# Nanobody mutations against REP-associated tyrosine transposase

Target, the REP-associated tyrosine transposase from Oscillatoriaceae: MPNYRRPHVSGGTYFITQVTYQRVPWLCSDIGKKALREAIAKVREKYPFSIEAFVLLPDHFHGLWTLPPDDPDFSVRLRLIKTYVTKHYGQQLGINRAVSWSRHKRG

Starting nanobody, numbered sequentially: QVQLQESGGGLVQAGGSLRLSCAVSGSISSFDDMDWYRQAPGKQRELVASLINLRIEVYADSVKGRFTITRDNAKNTVYLQMNSLKPEDTAVYYCHAEKDIGAWGDDIEEYWGQGTQVTVSS

Predicted starting complex, target first:
């Protein structure tokens, strides 16, 4: 469950947290780190943002990201990063769309 | 009731090229991702190329540098340009679309085409 609470940090800066499915601890493996680094770089090419702070833990990460005022959709950026990791590295990590990242229940 | 229809498959000599087309009966802009998968006899279906958010290209390592995914919004069509084909590329190729109805990539509607056969002879 990626769960940020809404408050805009001044200047369009957002605190984000993303958690692996059932907290399976693959994020800090060599492949997991490579996957996340590539995904972030690829998404930033098309959807710019600044990384003010980033903490990577085995089963989740935190970020403090500043988005452009005219394109402030952090949810899209997170979706794209997570999708990239799953599609390009899922086989190497033993994950897929259903069991890679923690999910929100839709209402 | 969106339909995906692949075309452009066929028999080709190793080293040759093919371009697959995936015509969408609705608007391709309504999807988040458009992908090509393939399935060879006796193997699992595997991702070949993906156009994530219709902008970010992802390729399987086995096709990187040889295959290119593109789109034409005006024609509501996604293409897979396949160059330097090898017998190992022989498979049924499927067009695939996703619409993410959850904010975090956690609730996906999926659509599949019927597939088009690509056969690469040595």
């Amino acid at each position: 469950m990626p769960n940020y609470r809404r408050p805009h940090v001044s200047g369009g800066t957002y605190f984000i947290t993303q958690v692996t499915y059932q907290r399976v601890p693959w994020l800090c493996s060599d492949i997991g780190k490579k996957a996340l680094r590539e995904a972030i770089a690829k998404v930033r090419e098309k959807y710019p943002f600044s990384i003010e702070a980033f903490v990577l833990l085995p089963d989740h990460f935190h970020g403090l990201w500043t988005l452009p005022p005219d394109d402030p959709d952090f949810s899209v950026r997170l979706r794209l990063i997570k999708t990239y990791v799953t599609k390009h590295y899922g086989q190497q990590l033993g994950i897929n769309r259903a069991v890679s990242w923690s999910r929100h229940k839709r209402g | 009731q969106v339909q995906l229809q692949e075309s452009g498959g066929g028999l080709v000599q190793a080293g040759g090229s093919l371009r697959l087309s995936c015509a969408v009966s609705g608007s391709i802009s309504s999807f988040d991702d458009m992908d090509w998968y393939r399935q060879a006899p006796g193997k699992q279906r595997e991702l070949v190329a993906s156009l994530i958010n219709l902008r970010i290209e992802v390729y399987a390592d086995s096709v990187k540098g040889r295959f290119t995914i593109t789109r034409d919004n005006a024609k509501n069509t996604v293409y897979l340009q396949m160059n330097s084909l090898k017998p190992e590329d022989t498979a049924v190729y499927y067009c695939h679309a996703e619409k993410d109805i959850g904010a975090w990539g956690d609730d996906i509607e999926e659509y599949w085409g019927q597939g088009t056969q690509v056969t690469v002879s040595s």

None of these binders has been made or tested; all structures and binding effects are predictions.

## R55I and V58R

Q: In the binder's CDR2, R55 rests on target Y47 near K46, and V58 on target Y84 and H88. Is the R55I/V58R design predicted to bind more strongly?

A: No, it appears to bind more weakly. No reliable pose emerges to explain why. The starting nanobody remains the reference, the best design so far.

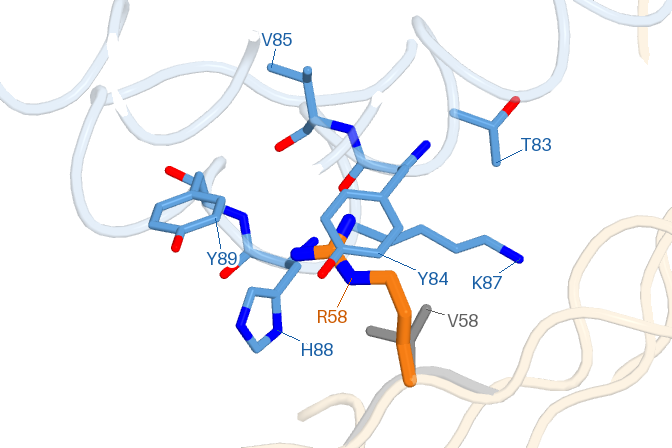
V58R overlaid on the reference pose near target Y84 and H88, with the old side chain gray, the new orange and target residues blue. Only one of the repeated predictions is pictured each time, with dashes for its possible hydrogen bonds; the text follows the consensus of the predictions, so the two can differ.

## D32E and I101Y

Q: Binder D32 forms a salt bridge with target R79, while binder I101 has no lasting contact. Would D32E with I101Y likely compromise the binder's hold?

A: Yes, a looser hold is predicted, and both are discarded. The binding geometry is uncertain, so neither can be singled out.

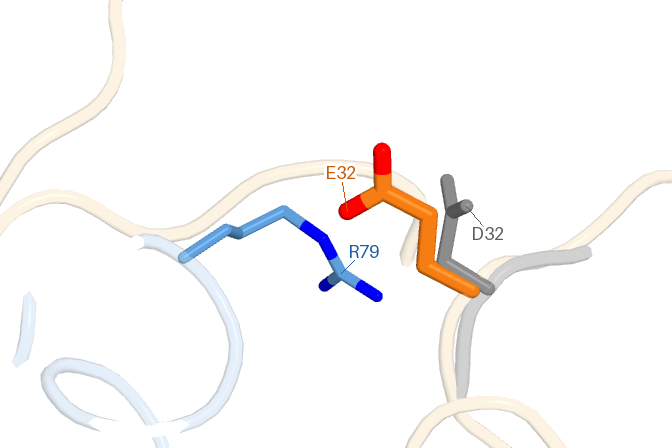
D32E overlaid on the reference pose beside target R79.

## D100E, G102L, W104F and G105A

Q: In CDR3, D100 pairs with target R79, and W104 contacts target Y4, Q18, F74, L78, K82 and H104. Both glycines make little contact. Would dropping the D100E/G102L/W104F/G105A design mean missing a better binder?

A: No, drop it; predicted binding declines. Without a dependable pose, the cause stays open.

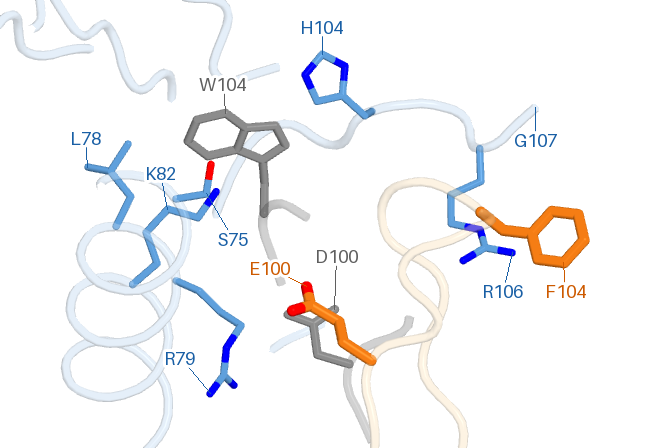
W104F and D100E overlaid on the reference pose near target L78, R79 and H104.

## D33Q

Q: D33 in CDR1 forms salt bridges with target R79, K87 and R97. In which direction does D33Q shift affinity?

A: Downward; predicted affinity drops, so D33 stays. The glutamine cannot be placed reliably, but losing a negative charge among basic residues is a plausible cause.

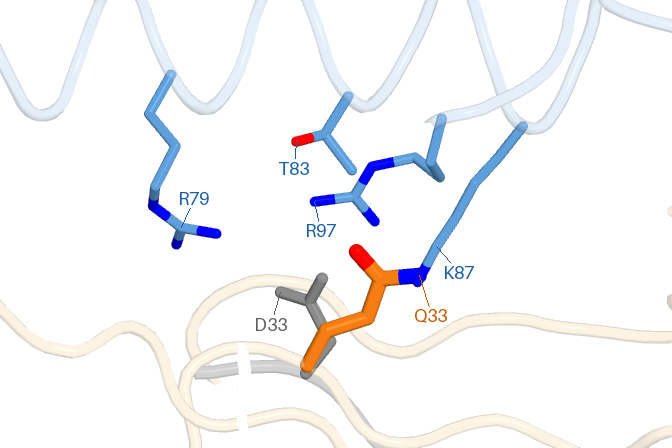
D33Q overlaid on the reference pose near target R79, K87 and R97.

## I52T

Q: I52 in CDR2 lies against target T83, Y84 and K87. Tell me plainly, does I52T help or harm binding?

A: It harms predicted binding and is set aside. The new contacts are uncertain, though a smaller, more polar side chain probably covers this patch less well.

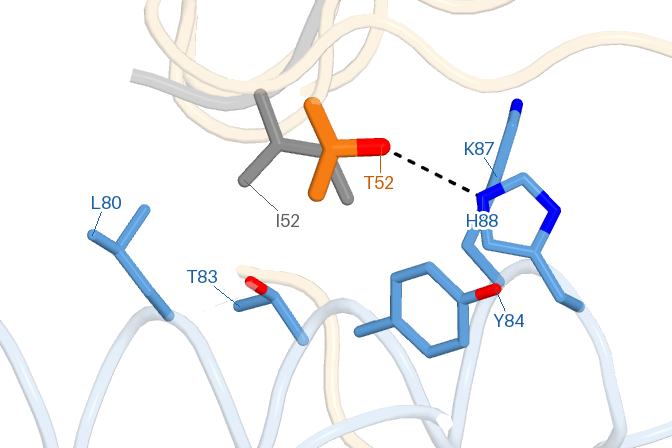
I52T near target T83, Y84 and K87.

## W104Y

Q: Binder W104 sits against target Y4, Q18, F74 and L78 and hydrogen-bonds to target H104 and K82. Quick question: does W104Y improve binding?

A: Yes, predicted binding goes up, and this becomes the reference. Tyrosine meets target F74, S75, L78, K82 and H104, keeping the backbone hydrogen bond to K82. The smaller aromatic ring may fit this site more comfortably.

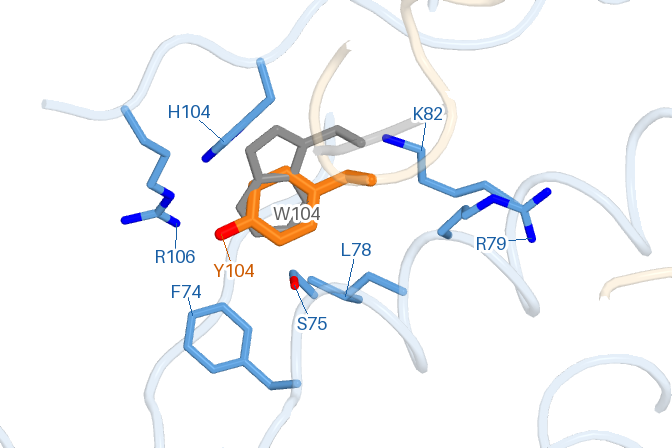
W104Y among target F74, S75, L78, K82 and H104.

## I52L

Q: Binder I52 still touches target T83, Y84 and K87. Is the I52L design predicted to bind more strongly?

A: Yes, it appears to, and L52 joins the reference. Leucine itself leans only on target Y84, but binder N53 gains packing against target Y47, and binder I56 against target K42. Binder R55 loses a hydrogen bond to target Y47. Leucine's different branching may let CDR2 settle better.

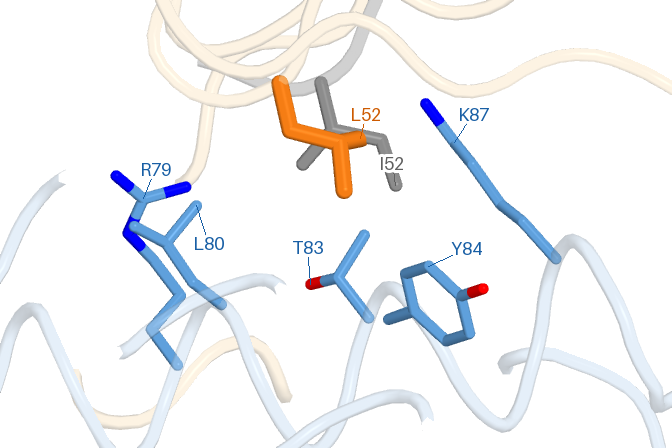
I52L near target T83, Y84 and K87.

## D100Y, G102T, A103D and I108Y

Q: In CDR3, D100 pairs with target R79 and I108 rests on target R97; binder G102 and A103 lack stable contacts. Would D100Y, G102T, A103D and I108Y together compromise the hold?

A: Unlikely; the hold is predicted to tighten, and all four enter the reference. Binder Y100 lies against target R79 and hydrogen-bonds to T83, while binder Y108 covers target R97. Binder T102 stays free, and D103 only grazes the target. Elsewhere, binder D106 gains a salt bridge to target K82, and binder D33 loses one to target R79. Tyrosine rings often suit arginine partners, but no single mutation can take the credit.

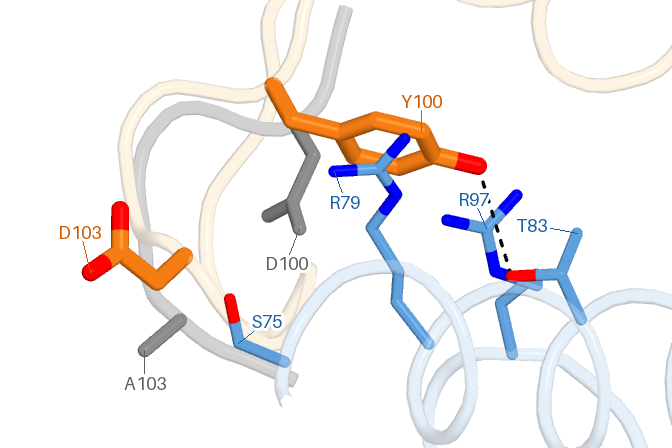
D100Y and A103D near target S75, R79 and T83.

## E98V

Q: E98 in CDR3 forms salt bridges with target K87 and R97. I'm tempted to drop E98V. Would I miss a better binder?

A: No, it is predicted to bind about the same, so E98 stays. Valine makes no lasting contact, but binder L52 and I56 gain packing on target K87 and L80 respectively, which may offset the lost bridges.

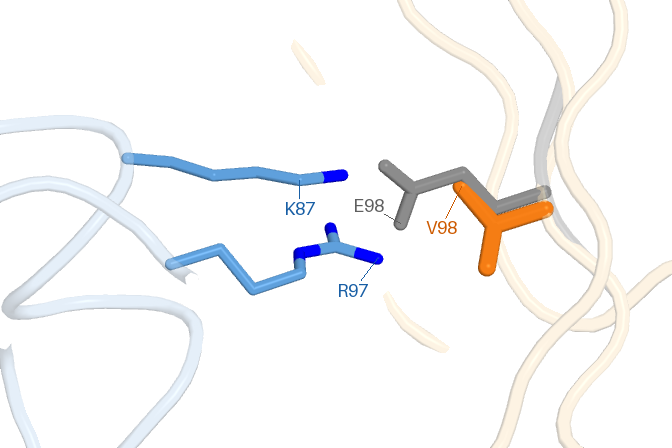
E98V near target K87 and R97.

## L52I

Q: Binder L52 leans on target Y84. Which way does L52I shift affinity?

A: Downward; computed affinity drops, and L52 is retained. Isoleucine touches target T83, Y84 and K87, yet binder Y100 loses its hydrogen bond to target T83, and binder Y104 leaves target F74. Shape here may influence how CDR3 sits.

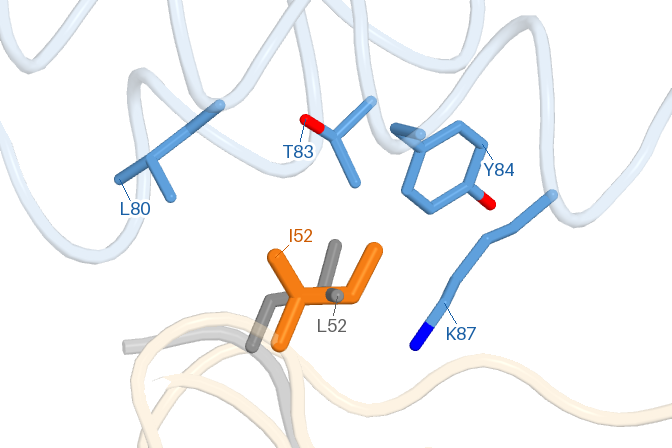
L52I near target L80, T83, Y84 and K87.

## D33Q in the current reference

Q: Binder D33 now forms a salt bridge only with target K87. Plainly, does D33Q help or harm?

A: It harms modelled binding, so D33 stays. Glutamine still touches target K87 but cannot pair with its charge, a likely reason for the loss. The bridge from binder D106 to target K82 also disappears.

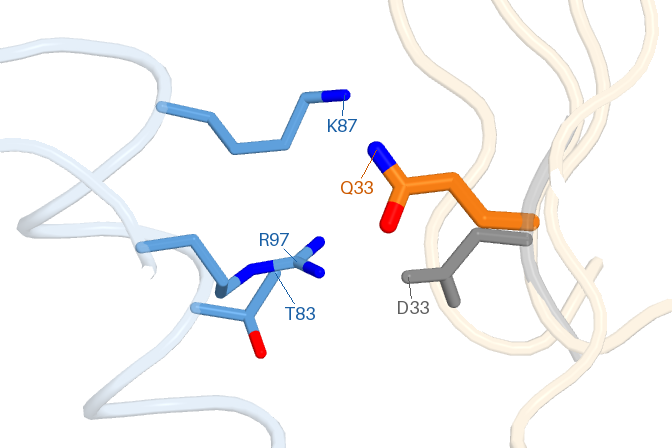
D33Q near target T83, K87 and R97.

## D35N, I56N, D103R and Y104Q

Q: D35 in CDR1 pairs with target K87, and binder I56 touches target V43, K46 and Y47. Binder D103 grazes target S75 and R79, while binder Y104 meets target F74, S75, L78 and H104. Does D35N/I56N/D103R/Y104Q bind better?

A: No, it is predicted to bind far worse and is discarded. Binder N35 offers target K87 only a hydrogen bond, and binder Q104 retains only target H104. Binder N56 bonds to the backbone of target K42, and binder R103 pairs with target D73. These gains probably cannot replace the lost charge and nonpolar packing, though individual effects are unresolved.

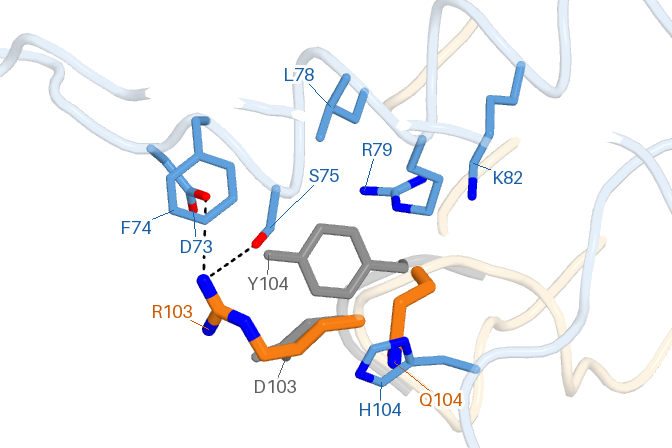
Y104Q and D103R near target D73, F74, L78 and H104.

## D106E

Q: D106 in CDR3 pairs with target K82 and hydrogen-bonds to target R103 and H104. Is D106E predicted to bind more strongly?

A: No, it appears comparable, and the reference stands. Glutamate loses the salt bridge but lies against target R103 and H104, still bonding to the latter's backbone, which may be enough.

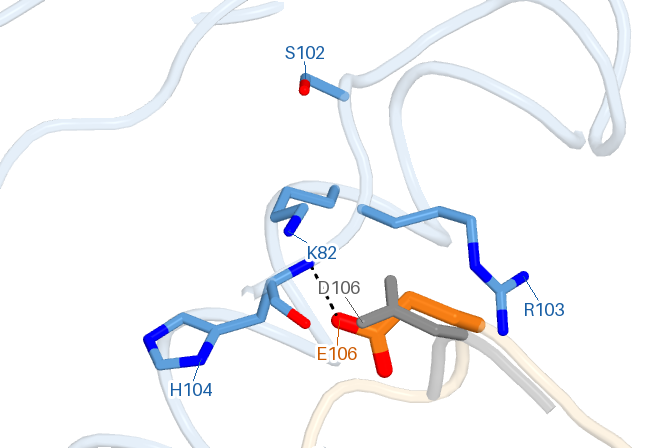
D106E near target K82, R103 and H104.

## I56T and V58L

Q: Binder I56 touches target V43, K46 and Y47, and binder V58 touches target Y84 and H88. Would I56T with V58L compromise the hold?

A: Unlikely; the predicted hold stays about the same, and neither is adopted. Threonine shifts to target K42, while leucine keeps valine's partners. Both may be tolerated, or their effects may cancel.

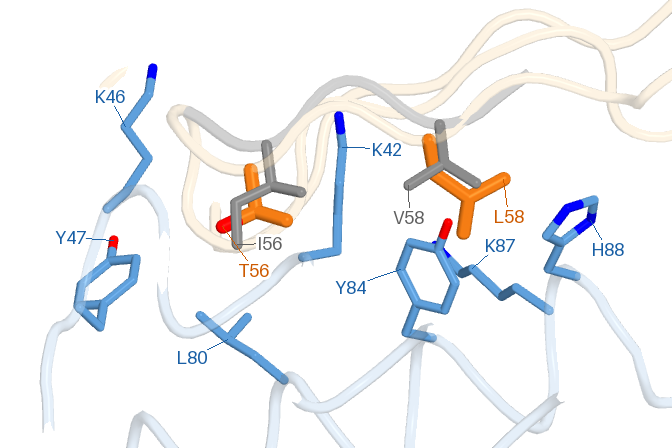
I56T and V58L near target K42, Y47, Y84 and H88.

## Y108G

Q: Binder Y108 rests on target R97. Would leaving out Y108G mean missing a better binder?

A: No, expected binding is about the same, and Y108 stays. Glycine hydrogen-bonds to target R97 through its backbone, suggesting that the ring is dispensable.

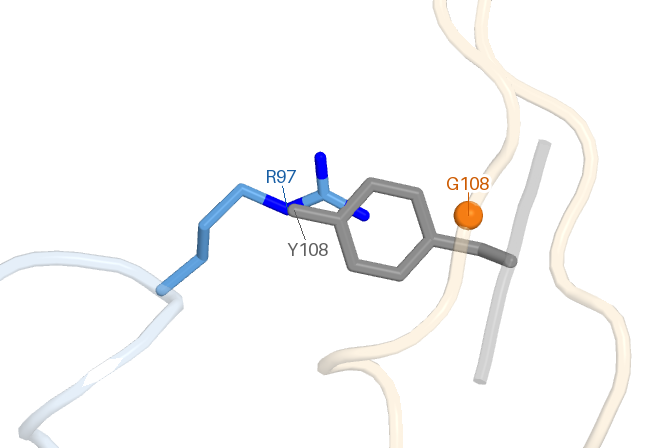
Y108G beside target R97.

## F31I and V58I

Q: F31 in CDR1 has no stable contact, and binder V58 lies against target Y84 and H88. In which direction do F31I and V58I shift affinity?

A: Upward; predicted affinity rises, and both join the reference. Binder I31 stays free, while I58 keeps valine's partners. Binder L52 gains target T83 and K87, and binder R55 gains target K46, although binder Y59 and Y100 lose hydrogen bonds. Snugger CDR2 packing may explain the result, but neither mutation is isolated.

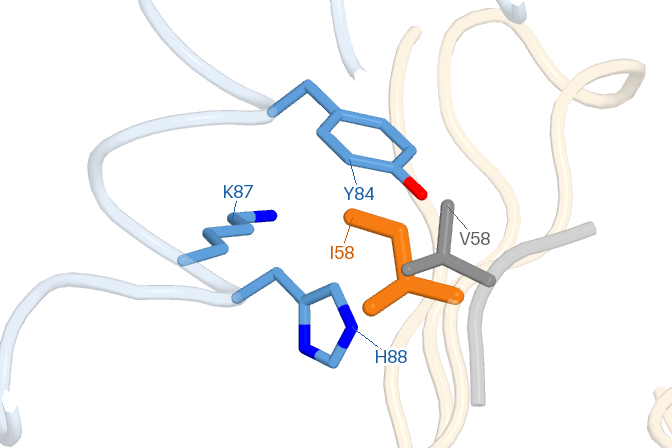
V58I near target Y84, K87 and H88.

## The final design

The best design overall, predicted to bind far better than the start, carries F31I, I52L, V58I, D100Y, G102T, A103D, W104Y and I108Y.

Final sequence: QVQLQESGGGLVQAGGSLRLSCAVSGSISSIDDMDWYRQAPGKQRELVASLLNLRIEIYADSVKGRFTITRDNAKNTVYLQMNSLKPEDTAVYYCHAEKYITDYGDDYEEYWGQGTQVTVSS

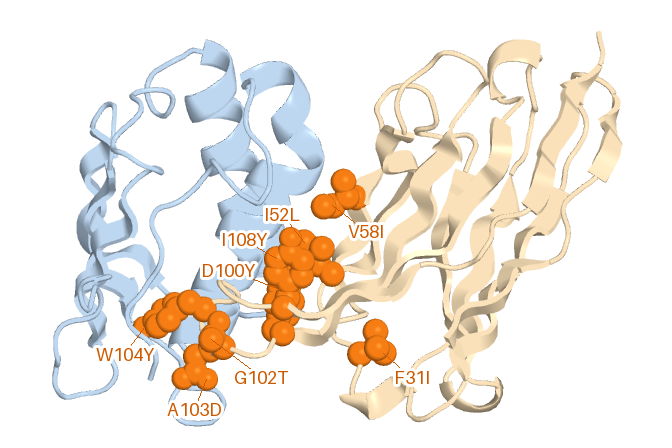
The whole final complex, target pale blue and binder pale orange, with mutated side chains as orange spheres.

## What this target wants

The predictions favor nonpolar CDR2 side chains against the target helix bearing L80, T83, Y84 and H88. At binder position 52, leucine outperforms isoleucine, which outperforms threonine; I56 and I58 complete the patch.

Target K87 appears to want acidic partners, most clearly binder D33 and possibly D35. In CDR3, tyrosine is favored over tryptophan at 104, against target F74 and L78. Binder Y100 against target R79 is supported only as part of a group, while binder positions 98, 106 and 108 tolerate the single mutations tried.

The predictions argue against neutralizing binder D33, placing threonine at 52, or combining loss of the D35 charge with polar replacements at 56 and 104.